Interviewer: A proline sits in a greasy patch of this target, a VapC-family toxin from an Acidobacteriota bacterium, and three side chains of the starting nanobody meet there. Here are the sequences.
Target: MIGLDSNTLLRFILKDDPLHTPRARAVLHALTPQDPGWIGIGTLFEIVWVLTQGKKLPREAISHVLTELLLLDTLIFEQDEVLESALLRFRTTNADLSDCLIAASAKAAGCRITYTFDRIAARDAGMELAP
Starting nanobody: QVQLVESGGGLVQAGGSLRLSCVVSGSSLDNNFMGWYRQAPGKQRELVAAIIGDSTIFYVDSVKGRFTISKDNAKKTVYLQMNSLKPEDTADYFCNLINLAESSGGVWGQGTQVTVSS

Predicted structure:
């Protein structure tokens, strides 16, 4: 099992670097279900930040590429149910994906409430307005 | 500096076809997100189809099998081939380019109107 950082995954997803994209492609193409790539939750948050805030891709494109990654049997996410839950909420509401991930991750850790000052996050992302 | 100019819109009968073109000046198509969006009167702009990087293609479900996005890097042009058009495809169509090599916002064209009559 091989750890994958955000840079490697982003070069593969975005194909935006003539030098590093071929190397990232080679790394991912060498993975198998018996020797998969590992994606930690911190790496996932960084990818989401780059796609939403850095590159400002549309919601549908972000949902598509992350869903395609989640379906690969050569990749293992640290908490795949957190990503699945966050993507479902992201597709069906107006919530930001990072807020959906924060709330889903907190719920998986046993938190009863995730507080926010953001009304959309409270309405749509599974958070609650702070008192 | 970067400009996008859409063309190819018009009036067409249901079941007909149109090809939209988006000519890009001031940038290459390499290493970019290139998308077609549409906006019907009184509705929000919605993504229709996109090319991410050099080969990842996305379509919304309502147009899968009917619309095809493509690009010609030499002509700096992105195309949307629209077949089997329906009245609900009536909208202003916009192309969008996001430079993935830079951390900058996207650029929009002025749009081209597509009207599908029954």
Which residues are these?

Designer: The proline is the target's P58, and the binder's F33, Y37 and L47 pack against it. F33 also touches the target's L57, as does I98, while L47 reaches E60. In CDR2, I52 lies on the target's L14, and F58 lies on E60 and H64. N31 in CDR1 meets D16, and L100 in CDR3 packs on D16 and K55 and makes a backbone H-bond to K55. All of this is computed: nobody has made or tested any of these binders, and both the structures and the effects on binding are predictions.

Interviewer: Begin in CDR2, with I52P. What does a proline do there?

Designer: The substitution is predicted to destabilize the complex strongly, so the parent sequence stays as it is. I52 packs on the target's L14; with P52, the model no longer places the binder with confidence. Proline is smaller and more rigid than isoleucine, which probably costs both the contact and the shape of the loop.

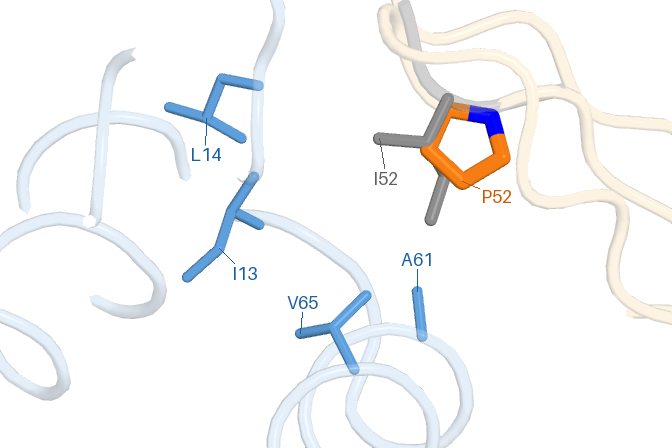
I52P laid onto the parent's pose, with the old side chain gray, the new one orange and the target's I13, L14, A61 and V65 blue. These views use one predicted model apiece and draw its polar contacts as dashes; some don't hold up in repeat predictions, and the text doesn't count them.

Interviewer: And the gentler I52V, which stays greasy and branched?

Designer: It too is predicted to destabilize the complex strongly, and the parent sequence is unchanged. V52 is only one carbon shorter than I52, yet the confident placement against L14 is lost again. Both replacements are smaller than isoleucine, so the site may need its full size.

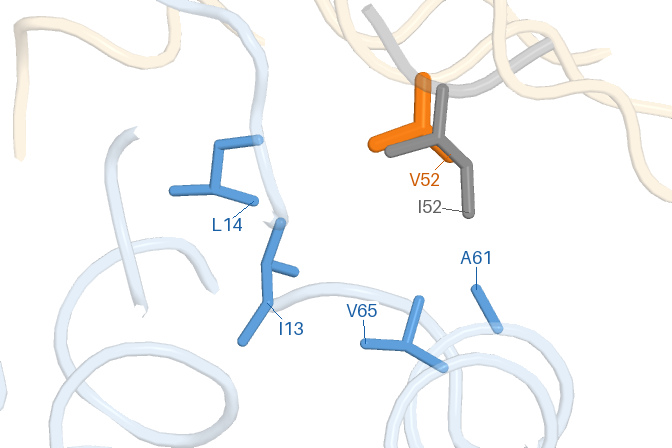
I52V beside the target's I13, L14, A61 and V65.

Interviewer: Further along CDR2 is T56. What happens with T56M?

Designer: This variant is predicted to stabilize the complex, and M56 joins the parent sequence. T56 only grazes the target's K15 and H64, whereas M56 packs on I13, H64, V65 and E68. Nearby, I52 now also packs on A61, and the backbone of I57 H-bonds to H64. A longer, greasier side chain likely suits the I13 and V65 surface better than a short polar one.

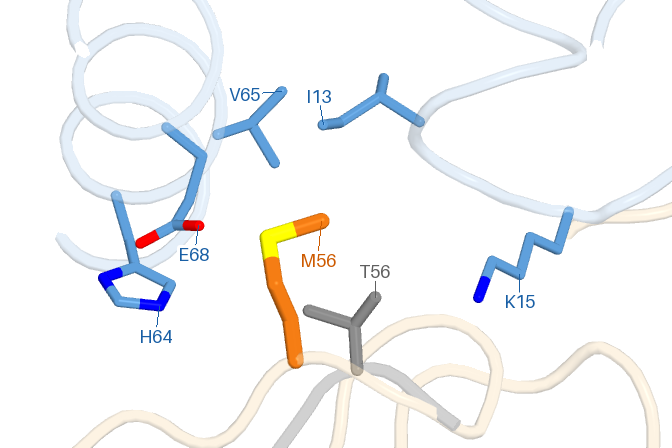
T56M beside the target's I13, K15, H64, V65 and E68.

Interviewer: Back to the proline. F33Y adds just a hydroxyl in CDR1. Does it matter?

Designer: The prediction is a strongly destabilized complex, so F33 remains. In the parent sequence it packs on the target's L57, P58 and A61; Y33 leaves the model without a pose it trusts. The added polar group is probably unwelcome against such greasy neighbors.

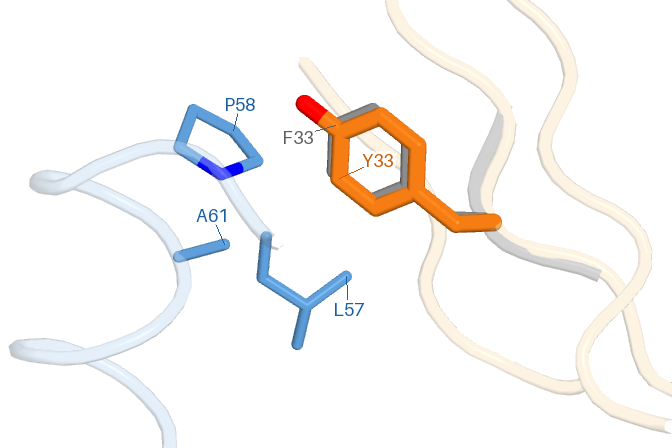
F33Y laid onto the parent's pose, beside the target's L57, P58 and A61.

Interviewer: In CDR3, L100I merely moves a branch of the side chain. What is the effect?

Designer: It is predicted to destabilize the complex strongly, and L100 stays. That leucine packs on the target's K55 and H-bonds to it through its backbone, but with I100 the placement becomes unreliable. Size and greasiness hardly change, so the cause may be isoleucine's branch lying closer to the backbone; the contacts alone can't settle it.

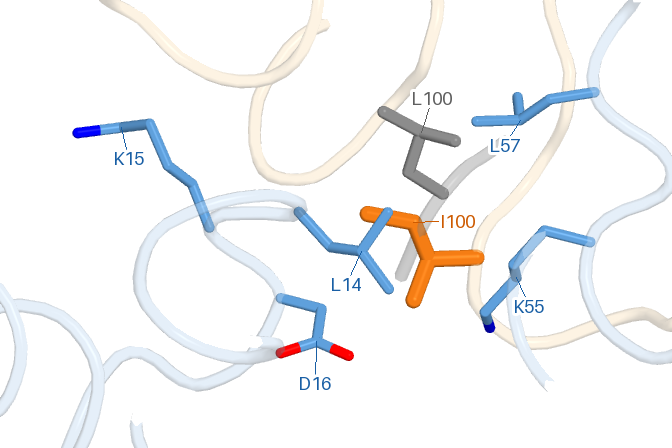
L100I beside the target's L14, K15, D16, K55 and L57.

Interviewer: F58Y, at the end of CDR2, also adds a hydroxyl. How does it fare?

Designer: This one is predicted to stabilize the complex, and Y58 enters the parent sequence alongside M56. Before and after, the ring packs on the target's E60 and H64, so the listed contacts don't explain the gain. One possibility is that a hydroxyl is more at ease than a bare ring edge beside two polar residues.

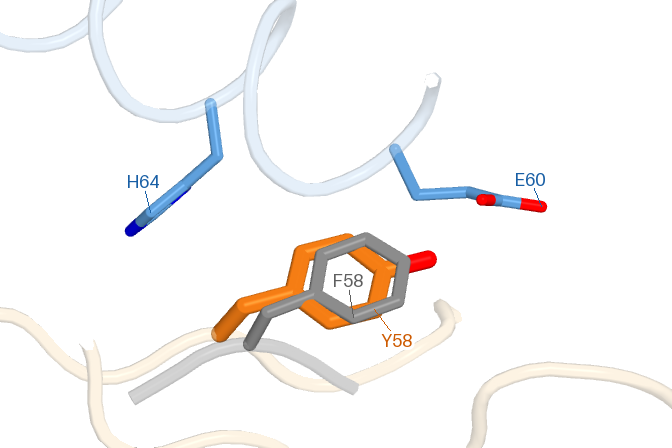
F58Y beside the target's E60 and H64.

Interviewer: E102S takes a negative charge out of CDR3. Does the target notice?

Designer: Hardly: the variant is predicted to leave stability about where it was, and E102 is retained. E102 has no steady contact with the target, and S102 only brushes K55. With no partner for the charge, there is little to lose.

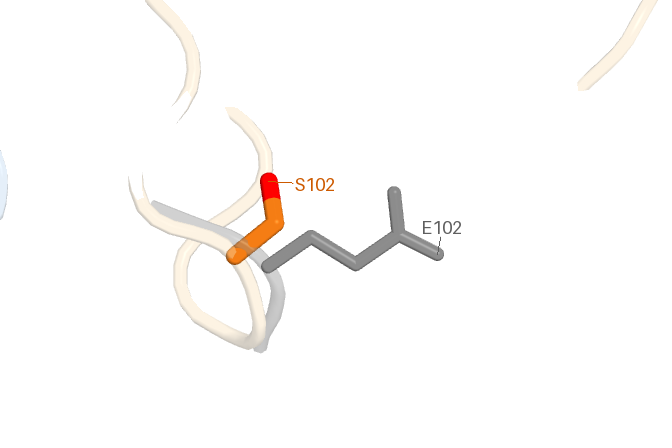
E102S, with no target residue close enough to be drawn.

Interviewer: N31G strips a whole side chain from CDR1. What then?

Designer: The complex is predicted to be neither stabilized nor destabilized to any real degree, and the parent sequence keeps N31. The asparagine packs on the target's D16, while G31 just skims L14, K15 and D16. That contact therefore seems to contribute little.

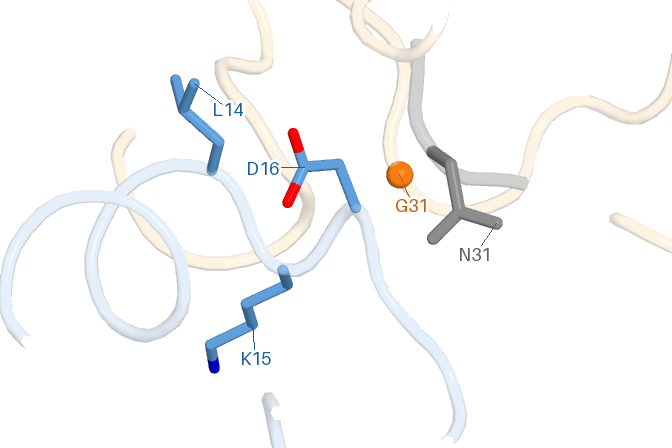
N31G beside the target's L14, K15 and D16.

Interviewer: A101S is a tiny change in CDR3. Is its effect tiny as well?

Designer: Not quite. It is predicted to destabilize the complex, though less drastically than the I52 or F33 variants, and A101 stays. A101 lightly touches the target's D16, and S101 lightly touches K55 instead. Contacts that faint don't account for the loss.

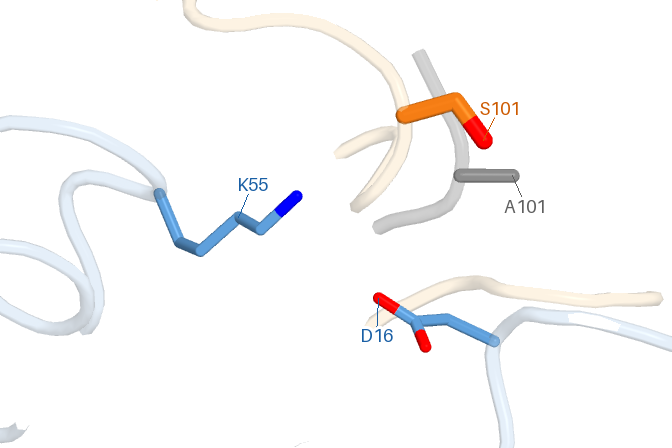
A101S beside the target's D16 and K55.

Interviewer: S55 in CDR2 has an H-bond to the target's K15. What does S55N do to it?

Designer: The H-bond goes, yet predicted stability stays roughly level, and S55 is kept. N55 is still polar but only grazes K15. The inference is that this single H-bond, at the edge of a charged side chain, is worth little here.

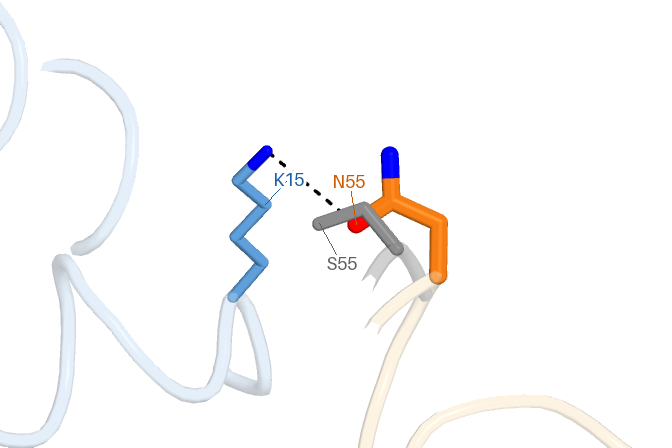
S55N beside the target's K15.

Interviewer: M34L swaps one greasy residue for another in CDR1. Any consequence?

Designer: None of note: it is predicted to be neutral for the complex, and M34 remains. Neither side chain has a steady contact with the target. Both are greasy and similar in size, so a small effect is unsurprising.

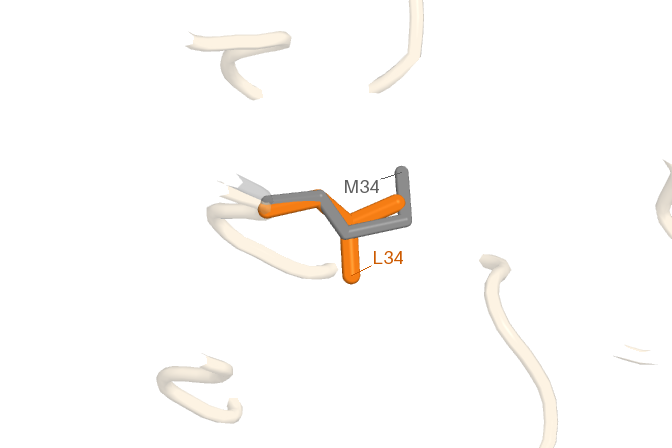
M34L, with no target residue close enough to be drawn.

Interviewer: Position 33 again, now with F33W, a larger aromatic ring. Does the proline accept it?

Designer: Tryptophan is predicted to destabilize the complex strongly, so F33 holds its place. F33 packs on the target's L57 and P58; W33 gives no placement the model can stand behind. Tyrosine and tryptophan are both bigger than phenylalanine, and both carry a polar group, so either feature could be the problem.

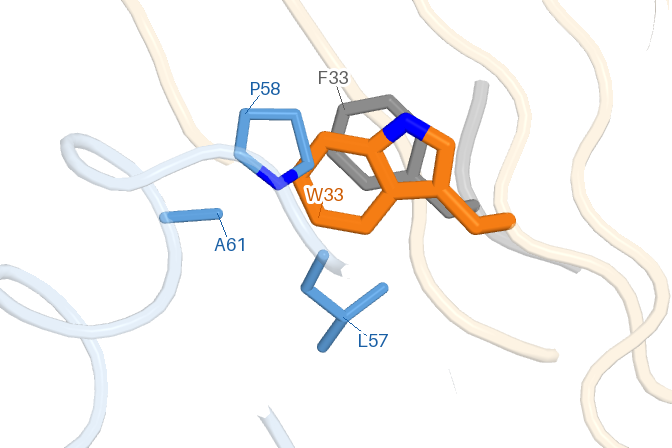
F33W beside the target's L57, P58 and A61.

Interviewer: S103R puts a long, positive side chain into CDR3. What does it find?

Designer: Very little, and the variant is predicted to destabilize the complex. S103 stays. The serine slightly touches the target's G54, and R103 slightly touches W49 and G54. A bulky charge that gains no acidic partner is a plausible burden.

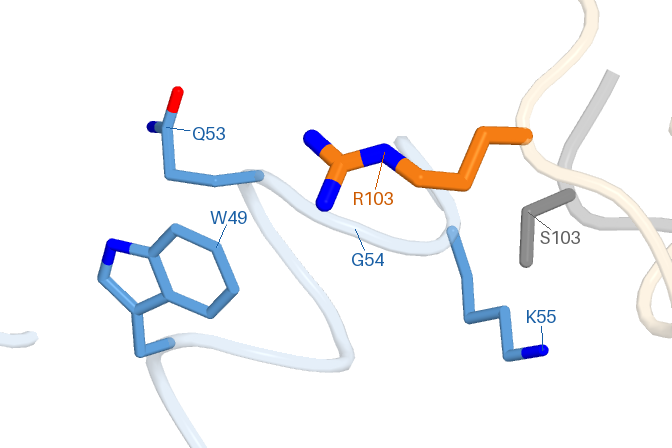
S103R beside the target's W49, Q53, G54 and K55.

Interviewer: G53 in CDR2 has no side chain to speak of. What does G53L bring?

Designer: It brings new packing, on the target's F12 and I13, but is predicted to destabilize the complex strongly. The parent sequence keeps G53, which only brushes L14. The whole pose differs with L53, so the bulk probably buys its contacts by disturbing the original fit.

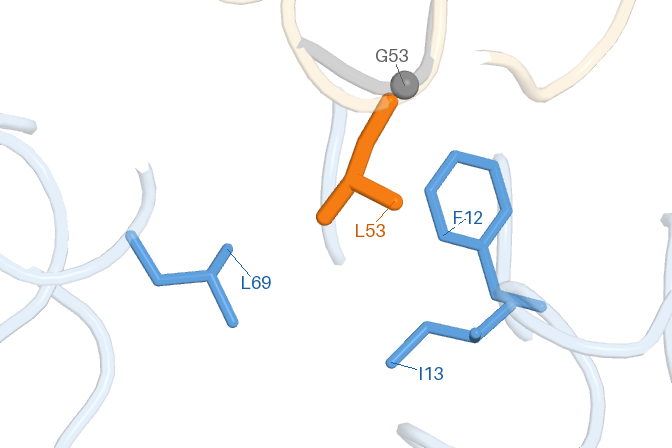
G53L in its own pose, with the old binder laid over it, beside the target's F12, I13 and L69.

Interviewer: Position 56 now holds methionine. What about M56F?

Designer: Phenylalanine is predicted to stabilize the complex further, and F56 replaces M56 in the parent sequence. M56 packs on the target's H64, V65 and E68; F56 packs on I13, V65 and E68. Its neighbors gain too: the G53 backbone and S55 each H-bond to R25, and D54 forms a salt bridge with K15. A large aromatic side chain seems to suit this greasy patch, though the neighbors' new contacts may share in the gain.

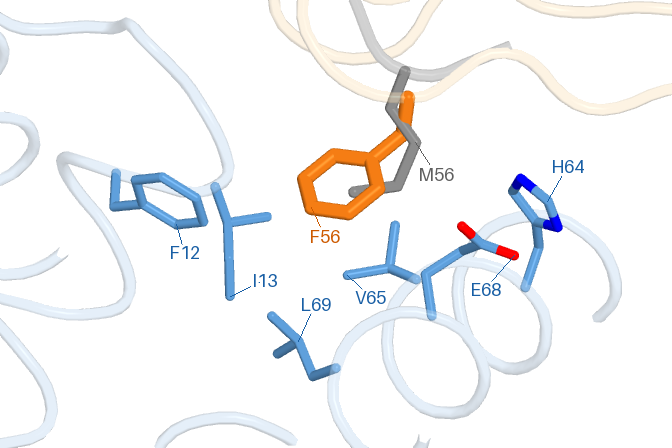
M56F beside the target's F12, I13, H64, V65, E68 and L69.

Interviewer: L100F puts a ring where isoleucine was tried. How does that go?

Designer: It is predicted to leave the complex about as stable as before, so L100 stays. L100 packs on the target's L14; F100 packs on L14, K55 and L57. The backbone H-bond to K55 survives, but the one from G53 to R25 disappears. The extra packing and that loss may roughly cancel.

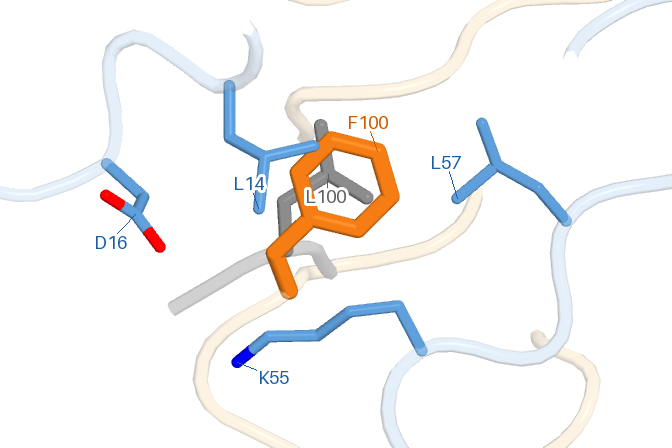
L100F beside the target's L14, D16, K55 and L57.

Interviewer: The target's K15 and R25 are both positive. Does G53E exploit them?

Designer: It reaches both, yet it is predicted to destabilize the complex strongly, and G53 stays. E53 forms salt bridges with K15 and R25 and packs on F12. But the pose shifts: L47 loses E60, and I52 loses A61 and V65. The new charge pairs apparently don't repay the lost packing.

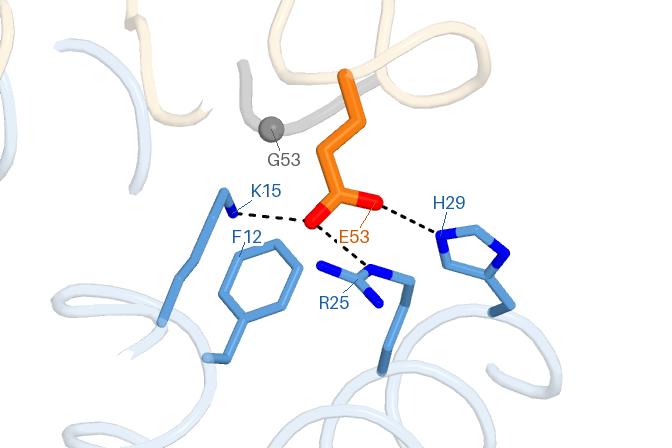
G53E in its own pose, with the old binder laid over it, beside the target's F12, K15, R25 and H29.

Interviewer: F56I keeps position 56 greasy but makes it smaller. Is greasy enough?

Designer: Apparently not, as the variant is predicted to destabilize the complex, and F56 remains. F56 packs on the target's I13, V65 and E68, whereas I56 keeps only V65. The H-bonds to R25 from G53 and S55 vanish, as does the salt bridge between D54 and K15. Isoleucine is probably too short to cover the patch.

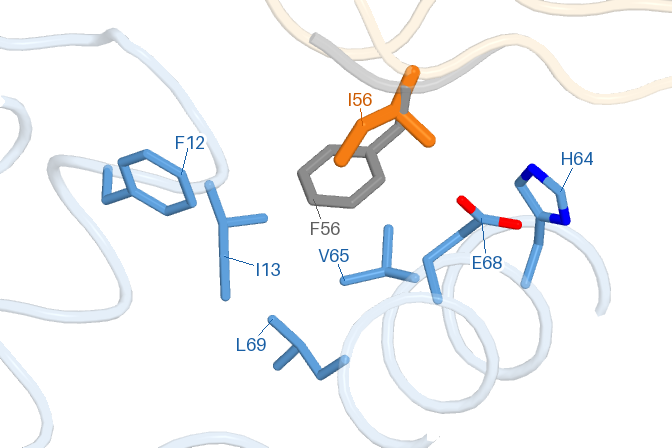
F56I beside the target's F12, I13, H64, V65, E68 and L69.

Interviewer: Where does that leave the design?

Designer: The best sequence is the starting one with two net substitutions, T56F and F58Y, and it is predicted to be far more stable in complex than the start.
Final nanobody: QVQLVESGGGLVQAGGSLRLSCVVSGSSLDNNFMGWYRQAPGKQRELVAAIIGDSFIYYVDSVKGRFTISKDNAKKTVYLQMNSLKPEDTADYFCNLINLAESSGGVWGQGTQVTVSS

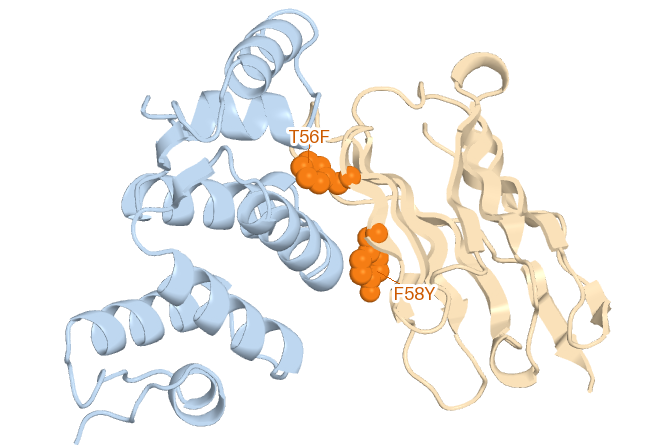
The whole final complex, target pale blue and binder pale orange, with the side chains that differ from the start as orange spheres.

Interviewer: So what does this target want from a binder?

Designer: The predictions favor a greasy core with exact shapes. Facing the target's L57 and P58, position 33 wants phenylalanine, not a larger aromatic with a polar group. Position 52 wants a full-sized isoleucine near A61 and V65. Position 56 favors a large, greasy side chain over I13 and V65: phenylalanine does better than methionine, and isoleucine falls short of phenylalanine. At 58, tyrosine beside E60 and H64 beats phenylalanine, for reasons the contacts don't show. Position 100 accepts leucine or phenylalanine, but not isoleucine.

Glycine is best left at 53, since both side chains tried there move the binder, even when they win new contacts. The polar rim is more forgiving: N31 and S55 can lose their contacts at little predicted cost. It isn't free ground, though, as A101S and S103R both do harm. Above all, a new contact favors the complex only if the packing around it survives.